Fitting a nanobody to an archaeal DUF424 protein

A site built largely from beta strands poses a mixed chemical problem. On this DUF424 domain-containing protein from Archaea, aromatic and aliphatic side chains lie among polar and charged ones, so a binder has to cover oily surface without cutting polar groups off from their hydrogen bonds. The binder here is a nanobody with three binding loops, CDR1 to CDR3. Every structure and every effect on binding below comes from computation, not measurement.

Target sequence: MPAPSPKWRRMDHKGFSVRTAAFQGRVLVNICDEELVGKVVEEGKLKVHLSKEFYSGEVVEKGEALRLIRTCSVVNLAGERSVSLAVENEIGTPEAIREIEDVPFLMIYKFSG

Starting nanobody: QVQLVESGGGLVQAGGSLRLSCAASGRTSLIPLMGWFRQAPGKEREFVAVVGWDGGSTDYAHSVKGRFTISRDNAKNTVYLQMNSLKPEDTAVYYCAVIPLDYSGGLEPYWGQGTQVTVSS

Numbering runs sequentially along each chain, with no antibody scheme. Target residues are labelled as such, and the rest belong to the nanobody. At the start, CDR1 lies against target Val74, Met107 and Tyr109, CDR2 meets target Tyr109, Phe111 and Ser112, and CDR3 reaches from target Phe23 to Phe105. Each step mutates the parent, the best design so far, and is carried forward only if predicted binding improves.

The first step, Asp102Glu in CDR3, leaves predicted binding about the same. Aspartate only grazes target Tyr55, Asn76 and Met107, while the longer glutamate reaches target Phe54 in a shifted pose. Neighbouring CDR3 residues lose some packing, which may cancel the gain.

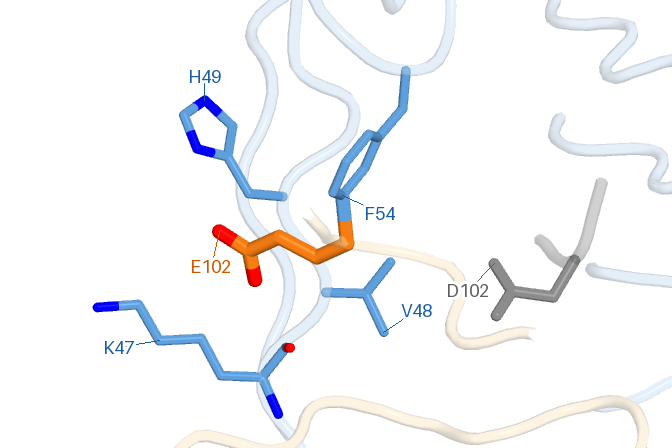
Asp102Glu near target Lys47, Val48, His49 and Phe54, with the old binder overlaid on the new pose, the old side chain gray, the new one orange and target residues blue. Each close-up shows one of several predicted models, with close polar atoms joined by dashes; some don't hold up in repeat predictions, and the text doesn't count them.

Asp102Gln is predicted to be harmless, with no advantage. The neutral amide just brushes target His49, and Leu33 picks up target Phe111. In this parent, the charge at position 102 seems to matter little.

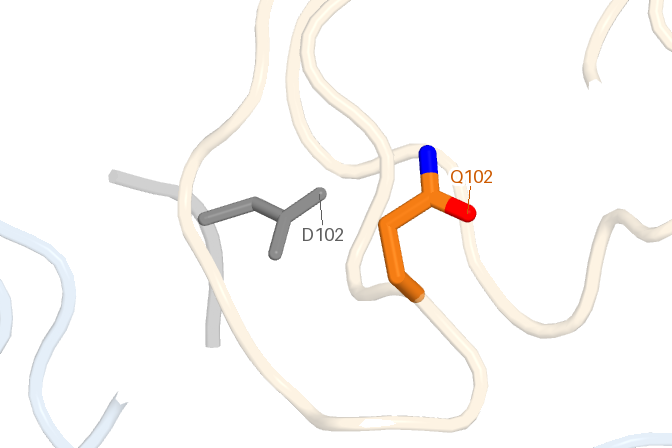
Asp102Gln with the old binder overlaid on the new pose and no target residue near enough to draw.

Ser29Asp in CDR1 and Tyr103Val in CDR3 together make little difference to the prediction. Asp29 skims target Leu46, where serine had no stable partner. Valine gives up the tyrosine's packing against target Val48 and Phe105, and the backbone hydrogen bond to target Tyr55 goes too. The pose shifts, however, and new contacts from Ile99 and Leu107 around target Leu28 may compensate.

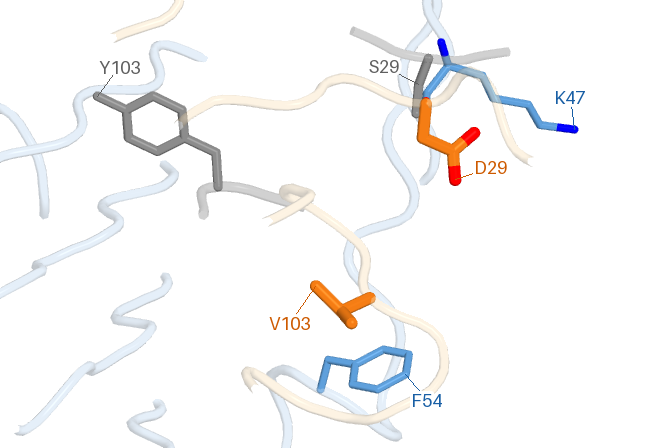
Tyr103Val and Ser29Asp with target Lys47 and Phe54, the old binder overlaid on the new pose.

Gly52Ala in CDR2 is predicted to weaken binding. The glycine backbone hydrogen bonds to target Tyr109, whereas alanine holds no steady contact. The pose moves and Asp59 loses a hydrogen bond to target Ser112, suggesting that even a methyl group disturbs this close approach.

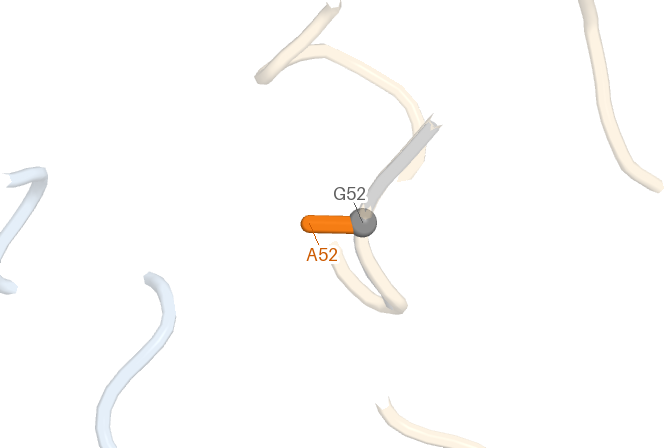
Gly52Ala with the old binder overlaid on the new pose and no target residue within drawing range.

With Leu30Tyr in CDR1, predicted binding is stronger, and this design becomes the parent. Leucine hardly reaches target Leu46, but tyrosine rests against both that residue and target Arg98. An aromatic ring with a polar tip suits such mixed neighbours, which probably outweighs the loss of Tyr103's backbone bond to target Tyr55.

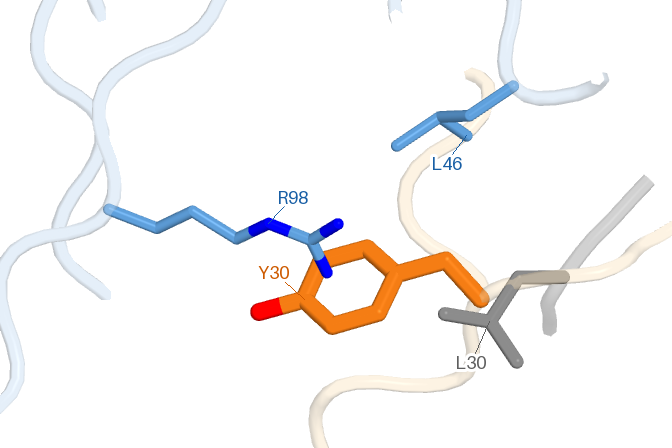
Leu30Tyr beside target Leu46 and Arg98.

Ser57Arg in CDR2 comes out far ahead in the prediction and joins Tyr30 in the parent. The backbone hydrogen bond to target Tyr109 stays, and the long arginine now also lies against that tyrosine, a pairing that often works well with aromatic rings. Gains elsewhere may contribute: Phe47 meets target Arg26, Asp59 settles against target Ser112, and the Asp102 backbone bonds to target Asn76.

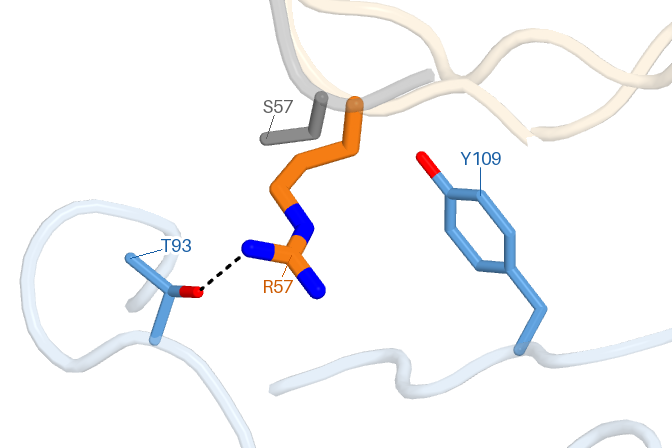
Ser57Arg beside target Thr93 and Tyr109.

The next step pairs the reversion Tyr30Leu with Leu101Trp in CDR3, and the result is predicted to bind worse. Leu30 keeps target Leu46 but cannot make the tyrosine's hydrogen bond to target Arg98. Tryptophan retains target Leu28 and Asn30 while trading target Val29, Val74 and Asn76 for Thr20 and Ala21. The earlier result at position 30 makes the reversion a plausible cause, and the tryptophan's own effect is unknown.

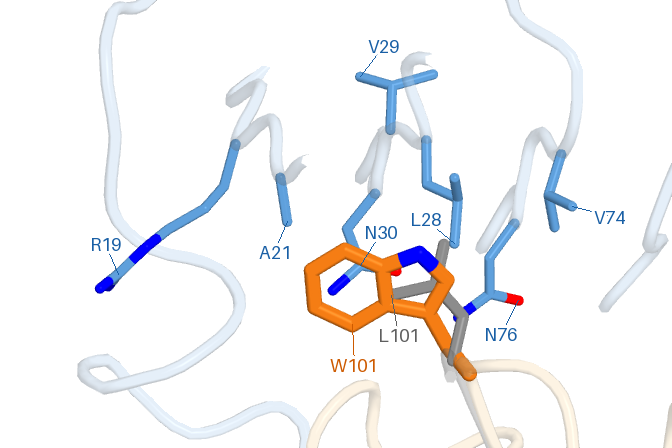
Leu101Trp among target Ala21, Leu28, Val29, Asn30, Val74 and Asn76.

Asp102Leu is predicted to be harmful. Leucine packs against target Asn30 and Asn76, but the backbone bond to the latter disappears, and Leu101 loses target Val29 and Asn30. Since glutamate and glutamine are tolerated in an earlier parent, this position may prefer a polar side chain.

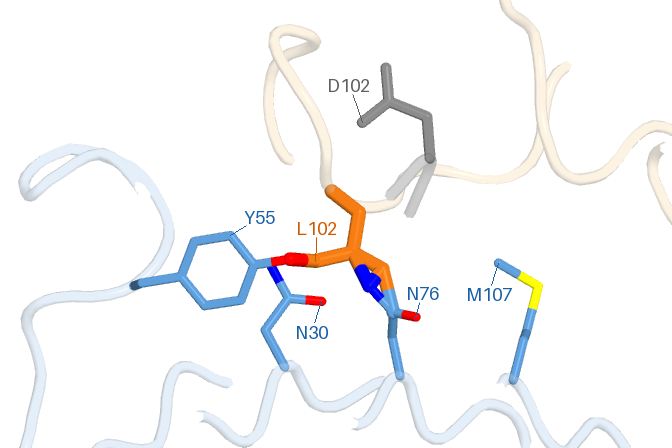
Asp102Leu with target Asn30, Tyr55, Asn76 and Met107.

Tyr103Phe comes out level with the parent in the prediction. Phenylalanine loses target Met107 but preserves the packing against target Val48 and Phe105 and the backbone bond to target Tyr55. The hydroxyl appears dispensable.

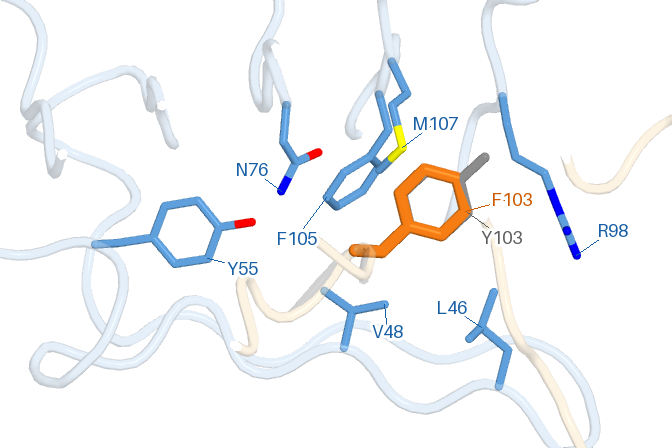
Tyr103Phe among target residues including Val48, Tyr55, Phe105 and Met107.

Predicted binding is much weaker with Asp59Arg in CDR2. Aspartate hydrogen bonds to the backbone of target Phe111 and Ser112 and to that serine's side chain. Arginine cannot accept hydrogen bonds as a carboxylate does, and it instead leans on target Tyr109 and Phe111 in a shifted pose. That packing seems a poor substitute for the polar network.

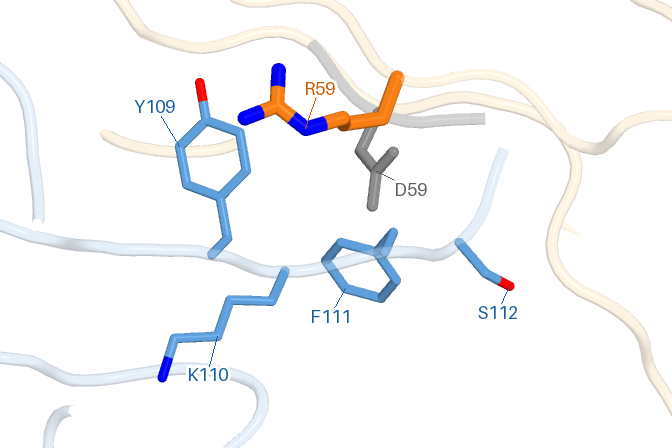
Asp59Arg beside target Tyr109, Lys110, Phe111 and Ser112.

Ser29Tyr with Tyr103Glu is predicted to strengthen binding, and both mutations enter the parent. Tyr29 gives a previously idle position contacts with target Lys45 and Leu46. Glu103 abandons the tyrosine's contacts and only grazes target Phe54. The pose also shifts: Ile99 leaves target Phe23 and Phe111, while framework residues Phe37 and Arg45 gain target Phe111 and Gln24, respectively. Neither mutation is tested alone, so the credit stays with the pair.

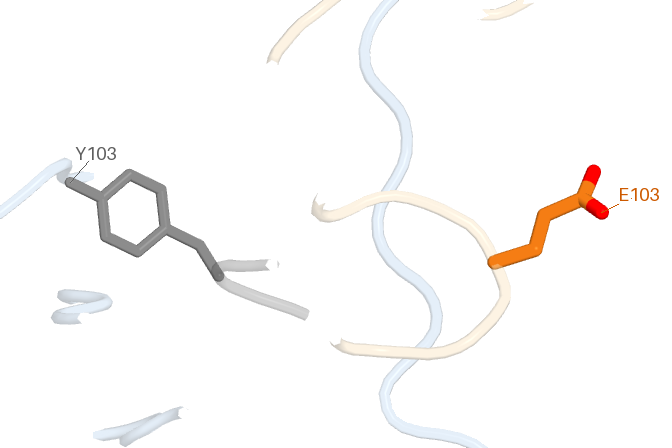
Tyr103Glu with the old binder overlaid on the new pose and no target residue close enough to show.

Ser104Asp in CDR3 comes out behind in the prediction. Both side chains touch target Phe54, and among several changes elsewhere Leu107 loses target Arg19. A charge beside an aromatic ring may be costly, but the contacts give no clear explanation.

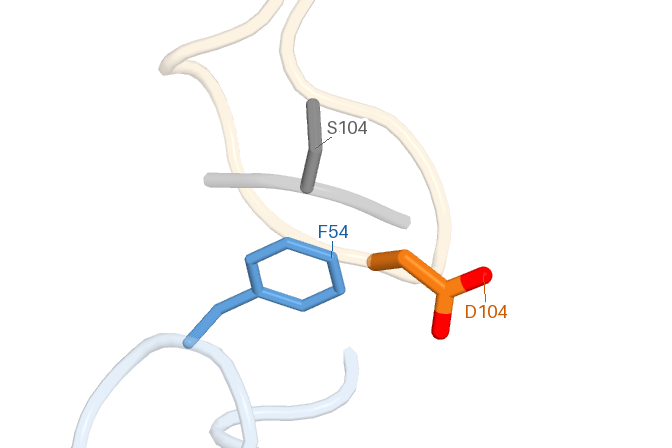
Ser104Asp beside target Phe54.

Combining Gly105Met and Leu107Glu in CDR3 gives a design predicted to bind far worse. Methionine finds no lasting contact where glycine had faint ones. Leu107 covers target Arg19 to Ala21 and Leu28 to Asn30, whereas glutamate leaves that surface and merely brushes target Glu53 and Phe54. Uncovering those strands is a likely cost, though replacing the flexible glycine could also matter.

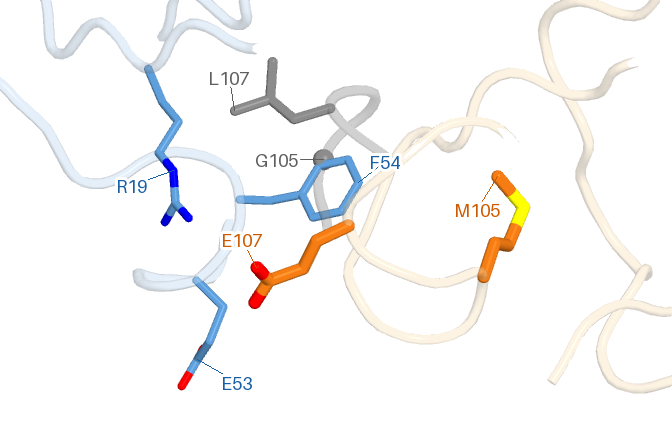
Leu107Glu and Gly105Met with target Arg19, Glu53 and Phe54, the old binder overlaid on the new pose.

Gly106Tyr, in the same loop, is predicted to weaken binding sharply. Glycine sits lightly by target Leu28, Asn30, Asn76 and Met107, but tyrosine goes to target Phe54. Leu33 and Ile99 both lose target Val74, and Ile99 also loses target Met107. Making room for the ring apparently disrupts this hydrophobic packing.

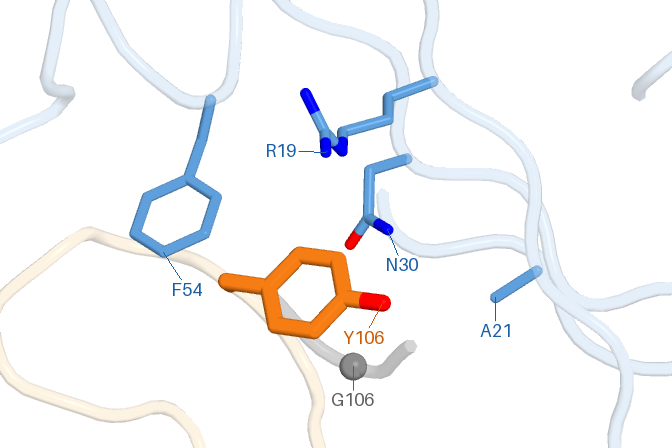
Gly106Tyr with target Arg19, Ala21, Asn30 and Phe54, the old binder overlaid on the new pose.

Predicted binding hardly changes with Gly55Glu in CDR2. Glycine has no stable contact, and glutamate ends up near the like charge of target Glu95. Surrounding water may soften the repulsion.

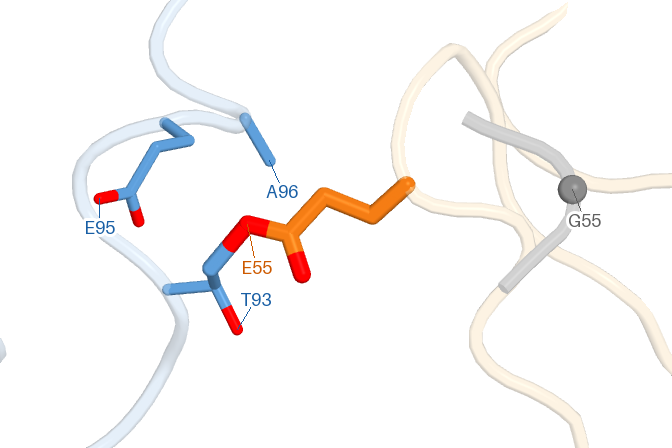
Gly55Glu with target Thr93, Glu95 and Ala96, the old binder overlaid on the new pose.

Pro32Ile in CDR1 falls far behind in the prediction. Either residue contacts target Met107, but with isoleucine, Leu33 comes off target Val74 and Ile99 comes off target Val74 and Met107. Proline's rigid ring may hold the loop in a shape that lets these residues pack.

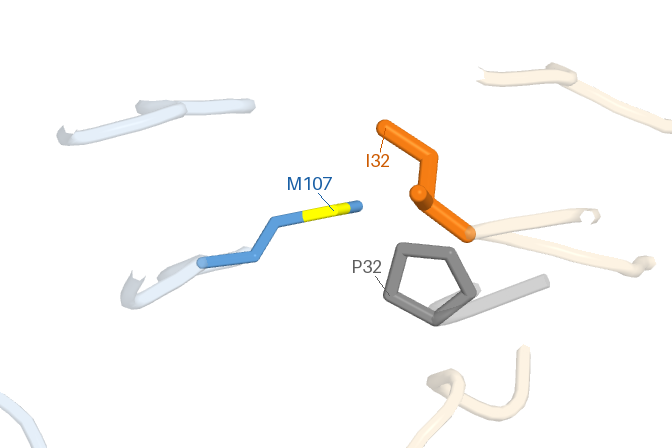
Pro32Ile beside target Met107.

Gly106Ser is predicted to be harmless but no better, so the parent keeps glycine. Serine takes over target Phe54 from Ser104, and Ile99 loses target Met107. Unlike tyrosine at this position, the small side chain leaves the contacts with target Val74 intact, which may be why it is tolerated.

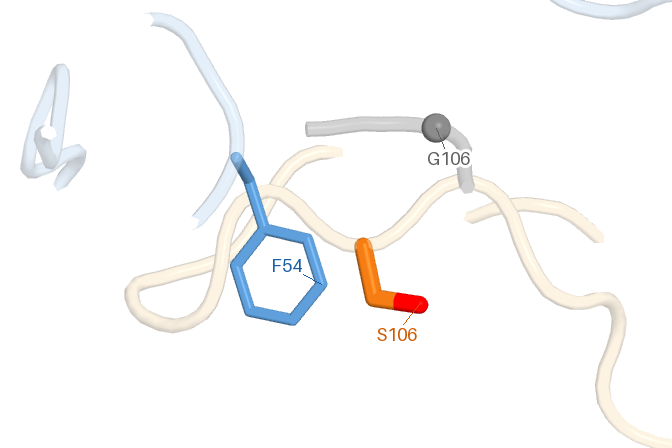
Gly106Ser beside target Phe54, the old binder overlaid on the new pose.

With Gly52Val, the nanobody is predicted to bind much worse. Valine touches target Tyr109, but the backbones of positions 52 and 57 both lose their hydrogen bonds to it, and Asp59 loses its bond to the backbone of target Phe111. Taken with the alanine result, this suggests that a side chain here keeps CDR2 from seating properly.

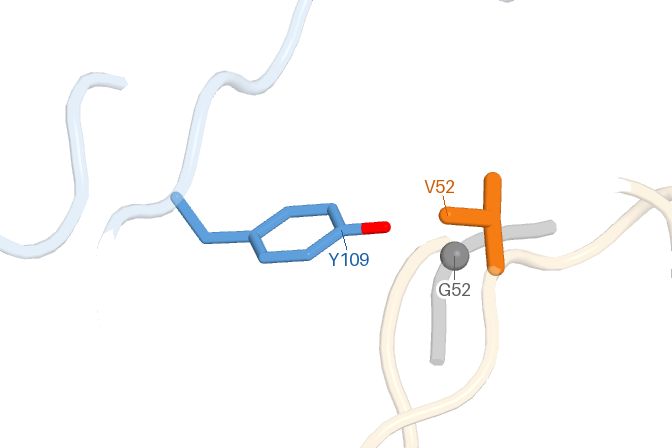
Gly52Val beside target Tyr109.

Tyr30Arg is predicted to be very harmful. The packing against target Leu46 and Arg98 gives way to a positive charge close to that same target arginine, and neighbouring Tyr29 loses target Lys45. Repulsion and lost packing probably act together.

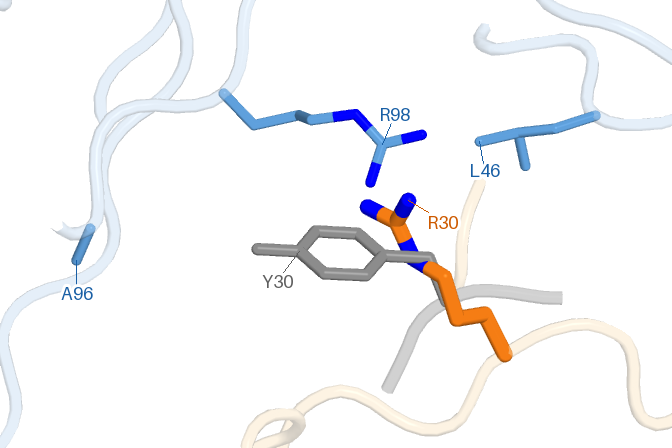
Tyr30Arg with target Leu46, Ala96 and Arg98.

The best design overall carries Ser29Tyr, Leu30Tyr, Ser57Arg and Tyr103Glu. It is predicted to bind far better than the starting nanobody, and its interface is modelled with confidence.

Final nanobody: QVQLVESGGGLVQAGGSLRLSCAASGRTYYIPLMGWFRQAPGKEREFVAVVGWDGGRTDYAHSVKGRFTISRDNAKNTVYLQMNSLKPEDTAVYYCAVIPLDESGGLEPYWGQGTQVTVSS

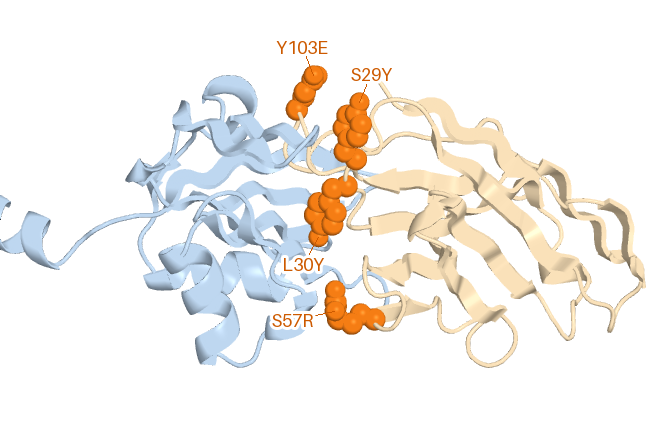
The whole final complex, with the target pale blue, the binder pale orange and the side chains that differ from the start as orange spheres.

Against this target, the predictions favor a CDR2 that hydrogen bonds closely along target Tyr109 to Ser112. That means glycine at 52, arginine at 57 to lie against the target's tyrosine, and aspartate at 59 to accept hydrogen bonds. In CDR1 they favor tyrosine at 30, against target Leu46 and Arg98, and proline at 32. Tyrosine at 29 and glutamate at 103 are favored as a pair, and position 103 does not appear to need a ring.

Hydrophobic packing carries much of the remaining modelled interface. Leu33 and Ile99 cover target Val74 and Met107, Leu107 spans the strands around target Ala21 and Leu28, and the framework aromatics Phe37, Phe47 and Trp111 gather around target Phe23 and Phe111. The predictions favor keeping position 106 small, 102 polar and 104 as serine. They argue against adding a side chain at 52, placing arginine at 30 or 59, or combining methionine at 105 with glutamate at 107.